The target is 6-pyruvoyl tetrahydrobiopterin synthase from Amniota, an enzyme of tetrahydrobiopterin biosynthesis, and the sequence used may cover only part of it.

Target sequence: MYKLVSFVAVVVTVHGEVDPVTGMVMNLTDLKEYMEEAIMKPLDHKNLDLDVPYFADIVSTTENVAVYIWENLQKFLPVGVLYKVKVYETDNNIVVYKGE

The site combines an exposed strand with a neighbouring helical surface and nearby loops. The binder is a nanobody of 126 residues, and both chains are numbered sequentially rather than by an antibody scheme.

Starting design: QVQLQESGGGLVQAGGSLRLSCAASGNWYDFLMEGWYRQAPGKERELVASIWMYYHKSYADSVKGRFTISRDNAKNTVYLQMNSLKPEDTAVYYCAAWAIMYLQWYPREISISGYWGQGTQVTVSS

In silico complex, binder last:
Amino acid sequence: MYKLVSFVAVVVTVHGEVDPVTGMVMNLTDLKEYMEEAIMKPLDHKNLDLDVPYFADIVSTTENVAVYIWENLQKFLPVGVLYKVKVYETDNNIVVYKGE
Amino acid sequence: QVQLQESGGGLVQAGGSLRLSCAASGNWYDFLMEGWYRQAPGKERELVASIWMYYHKSYADSVKGRFTISRDNAKNTVYLQMNSLKPEDTAVYYCAAWAIMYLQWYPREISISGYWGQGTQVTVSS
Repeated sequence: MYKLVSFVAVVVTVHGEVDPVTGMVMNLTDLKEYMEEAIMKPLDHKNLDLDVPYFADIVSTTENVAVYIWENLQKFLPVGVLYKVKVYETDNNIVVYKGE
Repeated sequence: QVQLQESGGGLVQAGGSLRLSCAASGNWYDFLMEGWYRQAPGKERELVASIWMYYHKSYADSVKGRFTISRDNAKNTVYLQMNSLKPEDTAVYYCAAWAIMYLQWYPREISISGYWGQGTQVTVSS
């Protein structure tokens, strides 16, 4: 499968109190917009080492991509809401990051 | 899993028009992004046009005013209307999508996966 970026899939997990009106931890439209801004716009169809300033000084391993995604998402999310970022470089090469 | 099937490519003279189609089939919850990329011989694949969340459209500068991306929501089909074609538009055109594969209510979990079509050749002769 040809990758759109350096990975084929991302799973984002948030937690917190469920909104009693929506039945959700977070508005889905907002979460989609945060994923667009934090993951897709900066990384889609990019050479990470050449085109993404963060990776000029940090090796673009799958682990470091997961950290990058976490840090970018955290800009939009309240502290304590972001629980997990899981990055699939391939179906068999998977990194999980929980904000160590 | 999502399958993307392109159609509508072919040979056309400069100044002509083509309409590419990308039909999505399989299983998914929703689409975050759908788009068209192209790759000319010896060049890197480039984004041509995209739709985010079914309505936010974006275009490469090289095709603005000539190409239009659109979507038939009932058919889950994305189109690229290509007008005023130039020889430099010659490339393999690929449909691509970022699909939300599942959405868990509690804890909130979103999985997105990227998919590509097999590509369709567009050749613009002078």

All structures and binding outcomes described here are computed, not measured. In the starting model, binder CDR3 residues R108, I110, I112 and G114 form backbone hydrogen bonds with target V14, V12, V10 and V8, respectively. CDR1 and CDR2 face the target helix around K32 and E36. Each step applies substitutions to the template, the best design so far, and is compared with it. Substitutions always refer to the binder.

Introducing Y29V and D30G in CDR1 with S113E in CDR3 is predicted to lower binding. The variant cannot be placed reliably, so its contacts are unknown. In the template, D30 forms a salt bridge with target K32, which glycine cannot supply, while Y29 only grazes target L28 and S113 grazes target V8 and A9. Loss of the bridge may matter, but the effects cannot be separated. The template is kept.

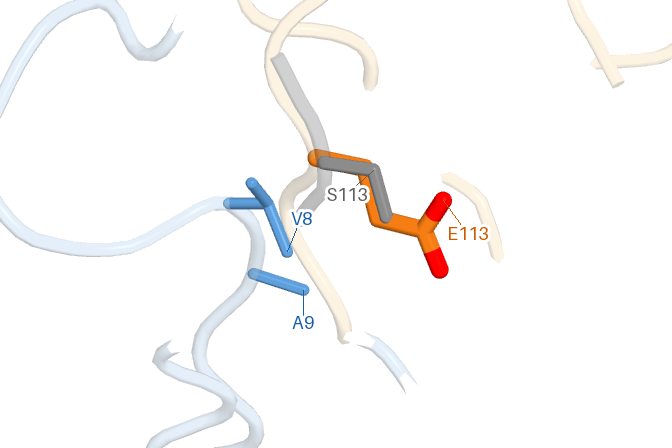
S113E near target V8 and A9, with the variant overlaid on the earlier pose, the old side chain gray, the new one orange and target residues blue. Only one of the repeated predictions is pictured each time, with dashes for its possible hydrogen bonds; only those that persist from model to model count as bonds in the text.

The next step is S113R alone, and predicted binding improves. Where serine hardly reached the target, arginine lies against target A9 and forms a salt bridge with target D91. Its length and positive charge appear to suit this position, and the same aspartate might have repelled the glutamate tried before. This variant becomes the template.

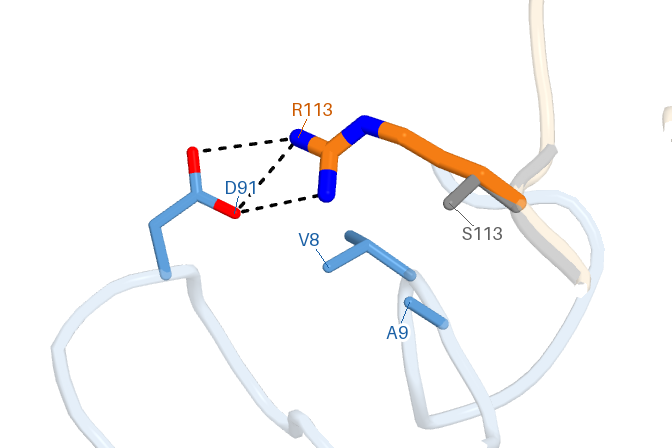
S113R with target V8, A9 and D91.

Given W98L in CDR3, the model would expect binding that is greatly diminished. W98 rests against target V5, F7, V8 and M40 and hydrogen bonds to target D44. Leucine has less nonpolar surface and no side-chain donor, which probably explains the loss, although the variant has no dependable pose to inspect. The tryptophan stays.

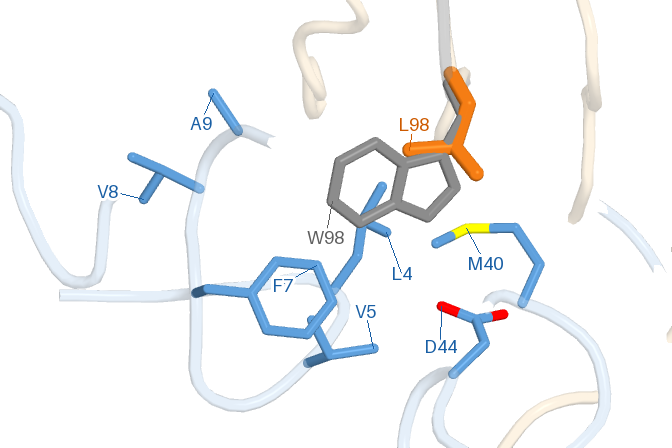
W98L overlaid on the earlier pose, with target V5, F7, V8, M40 and D44.

Introducing I100L in CDR3 is expected to leave binding about the same. Both isomers lie against target K32, suggesting that the branching of this side chain matters little. Elsewhere, binder L103 shifts from target L28 to V11, and binder Y37 loses a hydrogen bond to target D44. The template is unchanged.

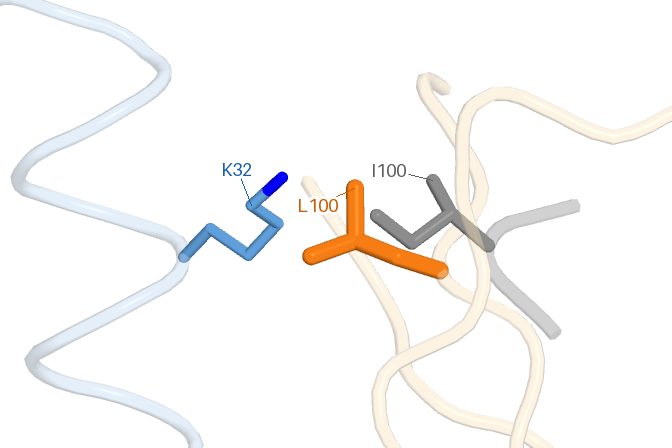
I100L beside target K32.

For D30Y in CDR1 with A96M and I112W in CDR3, predicted binding worsens sharply. No trustworthy pose emerges. D30Y removes the charge that pairs with target K32, and A96M enlarges a residue with no consistent target contact. I112 pairs its backbone with target V10 and fits its side chain among target V10, M35 and M40, where tryptophan may be too bulky. Any of these could be responsible, and none is kept.

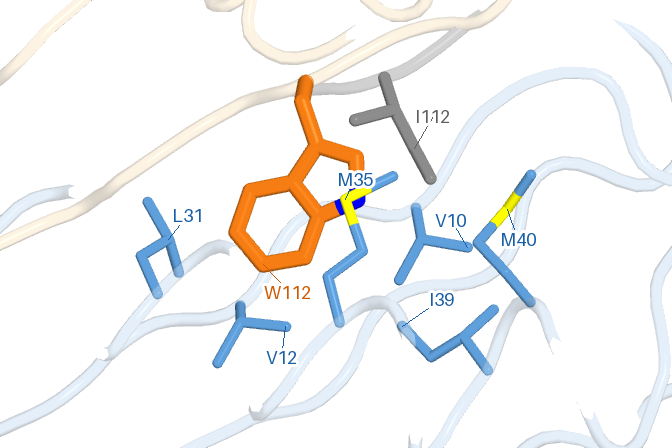
I112W with target V10, V12, L31, M35, I39 and M40.

Given R108I and G114Y in CDR3, the model would expect improved binding. Both positions retain their backbone hydrogen bonds. I108 keeps the arginine's contact with target V14 and adds target V25 and L28, while Y114 places a ring against target L4, V5 and V8, where glycine offered no side chain. Each plausibly buries more nonpolar surface, though their shares of the gain are unknown. Both are carried forward.

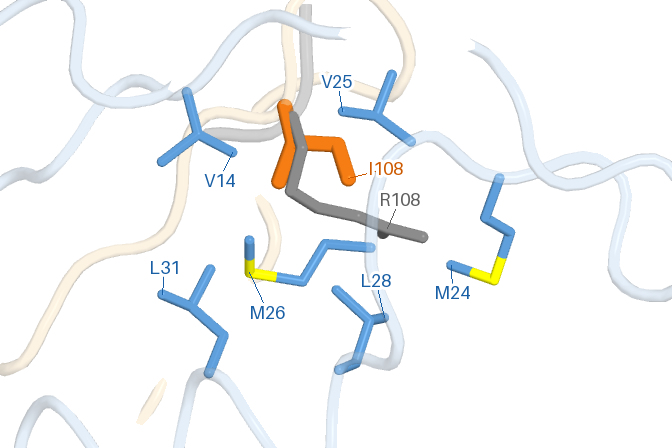
R108I with target V14, M24, V25, M26, L28 and L31.

Introducing D30I, I108E and R113K is predicted to lower binding greatly. The model cannot settle on a placement, so any explanation rests on the template. D30I removes the salt bridge to target K32, and I108E brings a carboxylate to the nonpolar patch of target V14, V25 and L28. R113K preserves the charge but may reach target D91 less well. The set is discarded.

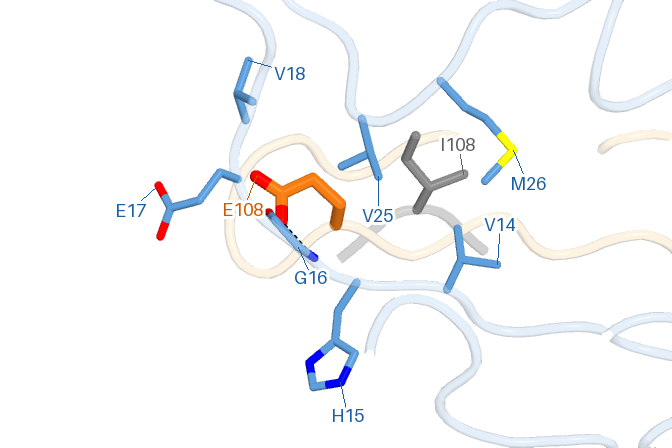
I108E with target V14, H15, V18, V25 and M26.

With I108F and I112V, predicted binding holds. F108 still touches target V14 and V25, exchanging target L28 for M26 and L31. V112 meets target M35 and M40 as isoleucine did, and both backbone pairings persist. These positions seem to tolerate some variation among hydrophobic side chains, but the template remains as it was.

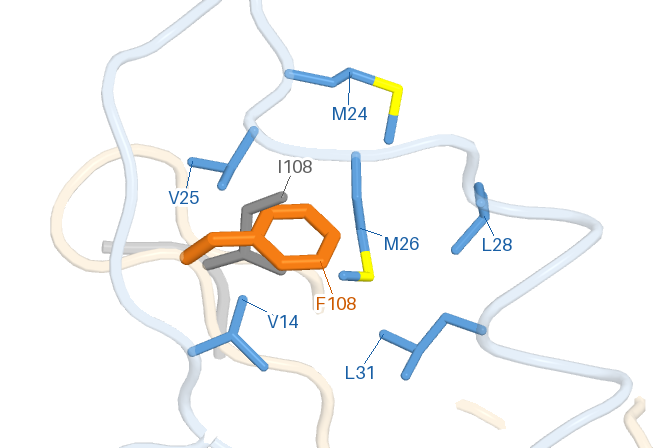
I108F with target V14, V25, M26, L28 and L31.

Given L32W in CDR1 and S111I in CDR3, the model would expect better binding. L32 touched target E36 and M40, whereas W32 touches only M40. I111 extends the serine's contact with target V11 to A9, and a β-branched, nonpolar residue generally suits such a strand surface. Binder Y29 also gains a hydrogen bond to target T29 and a contact with K32, although binder D30 moves near the like-charged target E36. Neither substitution can be credited alone, and both enter the template.

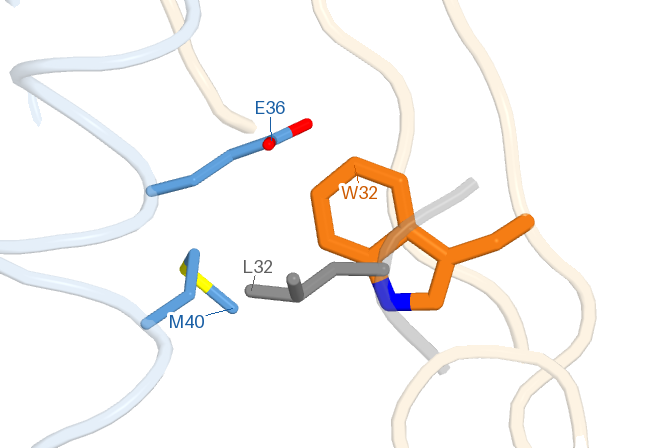
L32W with target E36 and M40, the old binder overlaid on the new pose.

Introducing W98L together with A99Q in CDR3 is expected to lower binding severely. L98 retains only target M40, giving up the tryptophan's contacts with target F7 and D44, including the hydrogen bond. Neither alanine nor glutamine at 99 engages the target consistently, and binder Y29 loses contacts with the helix. The earlier result for W98L alone makes it the likelier cause. The template is retained.

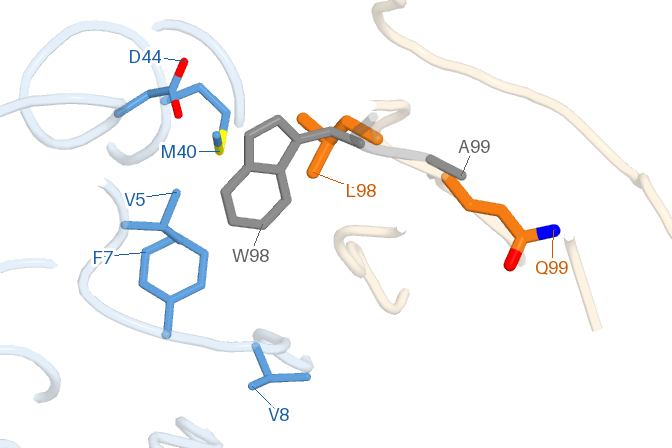
W98L and A99Q with target V5, F7, V8, M40 and D44.

The following step is Y29D in CDR1, and predicted binding is essentially unchanged. Y29 lies against target L28 and K32 and hydrogen bonds to target T29, while aspartate makes no lasting contact. Binder Y102 gains a hydrogen bond to target K32, which may compensate, or the tyrosine's contacts may simply be worth little. The substitution is not adopted.

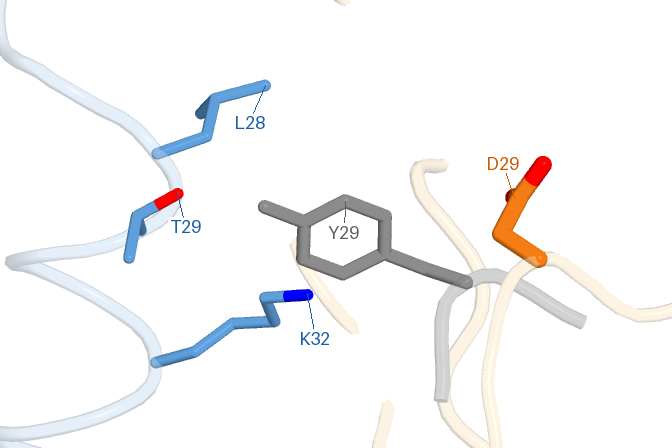
Y29D with target L28, T29 and K32.

Given Y29K and P107K, the model would expect much weaker binding. K29 loses the tyrosine's contacts, but so did D29 without penalty, so that loss alone is an unlikely explanation. In CDR3, K107 keeps the proline's contact with target T13 and exchanges target H15 for Y83. Proline may help shape the loop as it enters the paired strand, or positive charge at 29 may be unwelcome near target K32. The template stands.

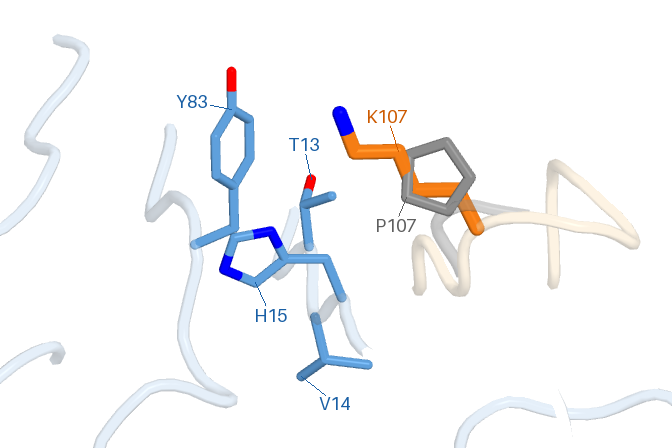
P107K with target T13, V14, H15 and Y83.

Introducing W32F and I111Y is predicted to leave binding intact. F32 spreads over target K32, M35, E36 and M40, where tryptophan met only M40, and Y111 covers target A9 and V11 as isoleucine did. Binder Y29 meanwhile loses contacts with target T29 and K32. The broader reach at 32 brings no net gain in this pair, and neither substitution is kept.

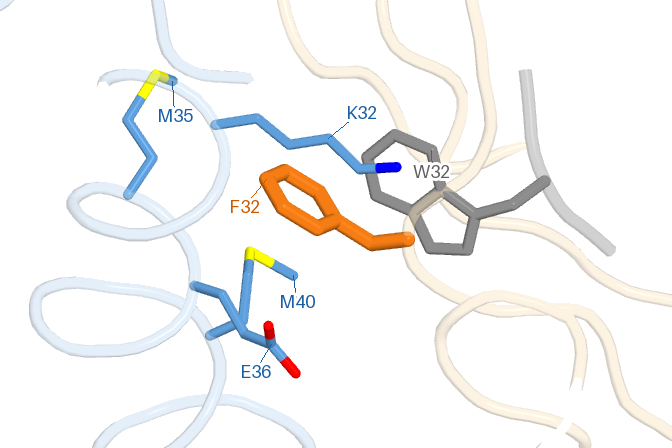
W32F with target K32, M35, E36 and M40, the old binder overlaid on the new pose.

For I110A in CDR3, predicted binding improves. Alanine preserves the backbone hydrogen bond with target V12 and the contact with target M35 but gives up target L31. Binder Y102 now lies against L31 and hydrogen bonds to the backbone of target L28, and binder I100 reaches target E36. The smaller side chain may make room for the rest of the loop to settle against the helix. This variant becomes the template.

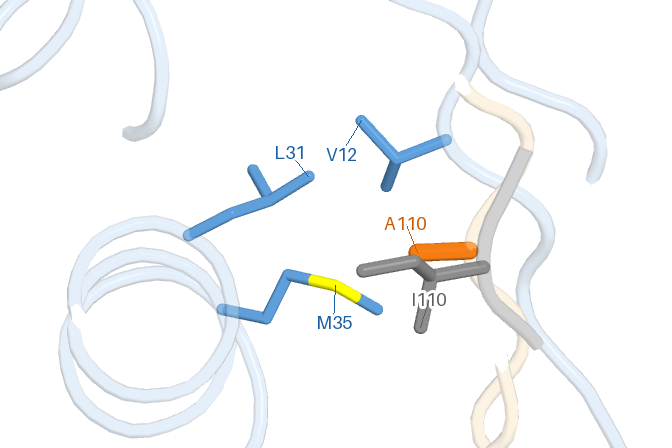
I110A with target V12, L31 and M35.

Given W98L on this template, the model would expect diminished binding. Leucine again touches only target M40, losing target V5, F7 and V8 and the hydrogen bond to D44. Binder Y114 picks up a hydrogen bond to target D44, but binder W32 loses one. The penalty is smaller than before, yet leucine still appears unable to fill the space. W98 is retained.

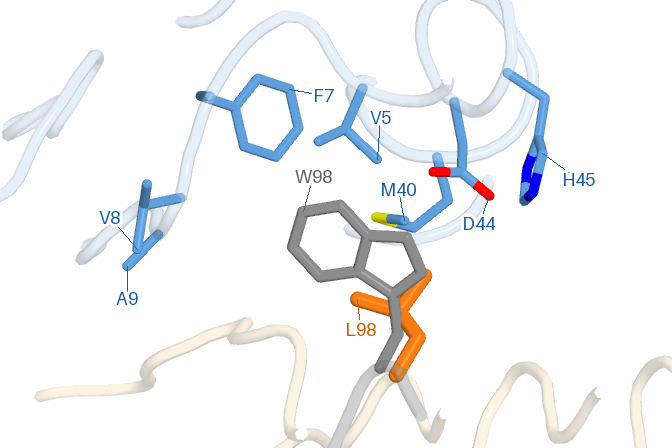
W98L with target V5, F7, V8, M40, D44 and H45.

Introducing W52Y and S58E in CDR2 with Y114I in CDR3 is predicted to raise binding. W52 touched target D44 and H45, while Y52 gives up D44 and adds a hydrogen bond to H45. Position 58 has no regular target contact before or after. I114 keeps both backbone and side-chain contact with target V8 but loses V5. The new hydrogen bond and isoleucine's preference for strands are possible contributors, though neither is isolated. All three are carried forward.

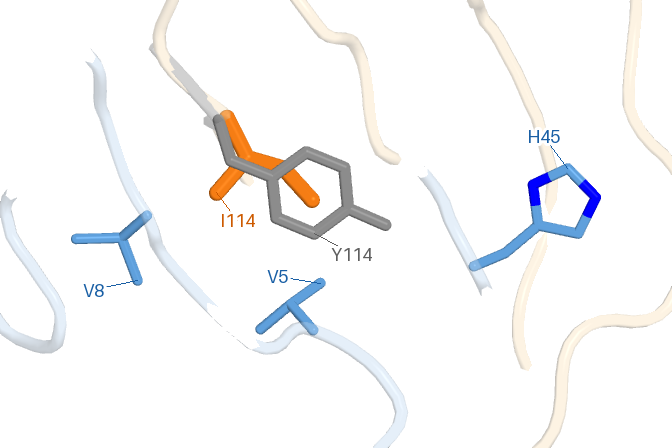
Y114I with target V5, V8 and H45.

This last variant is the best overall, with a confidently modelled interface and far better predicted binding than the start. It carries L32W, W52Y, S58E, R108I, I110A, S111I, S113R and G114I.

Final design: QVQLQESGGGLVQAGGSLRLSCAASGNWYDFWMEGWYRQAPGKERELVASIYMYYHKEYADSVKGRFTISRDNAKNTVYLQMNSLKPEDTAVYYCAAWAIMYLQWYPIEAIIRIYWGQGTQVTVSS

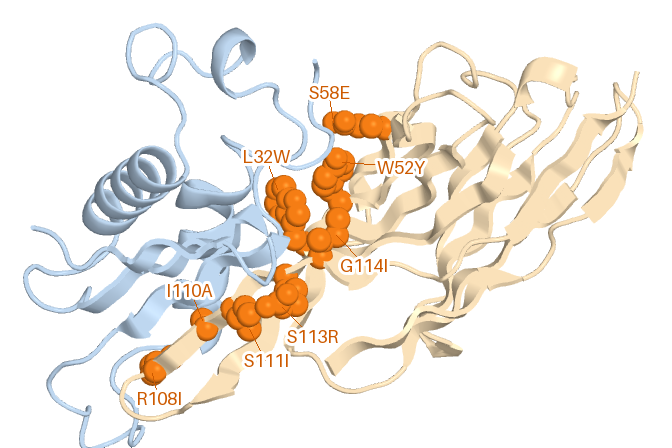
The final complex, with the target pale blue, the binder pale orange and side chains that differ from the start as orange spheres.

The predictions favor a CDR3 strand whose positions 108, 110, 112 and 114 pair by backbone with target V14, V12, V10 and V8. The better designs have hydrophobic side chains at 108, 111, 112 and 114, although these were changed only in combination. Single substitutions give firmer support for a small residue at 110, arginine at 113 facing target D91, and tryptophan at 98 to cover target F7, V8 and M40 and hydrogen bond to D44. Around this core, the best design uses an aromatic at 32 against the helix, Y52 at target H45, and salt bridges from D30 to target K32 and from E109 to target K84. Positions 29 and 100 show some tolerance.

The clearest substitution to avoid is W98L. The predictions also disfavor, with less certainty because other substitutions came with them, replacing D30 or P107, acidic residues at 108 or 113, lysine at 29, and tryptophan at 112.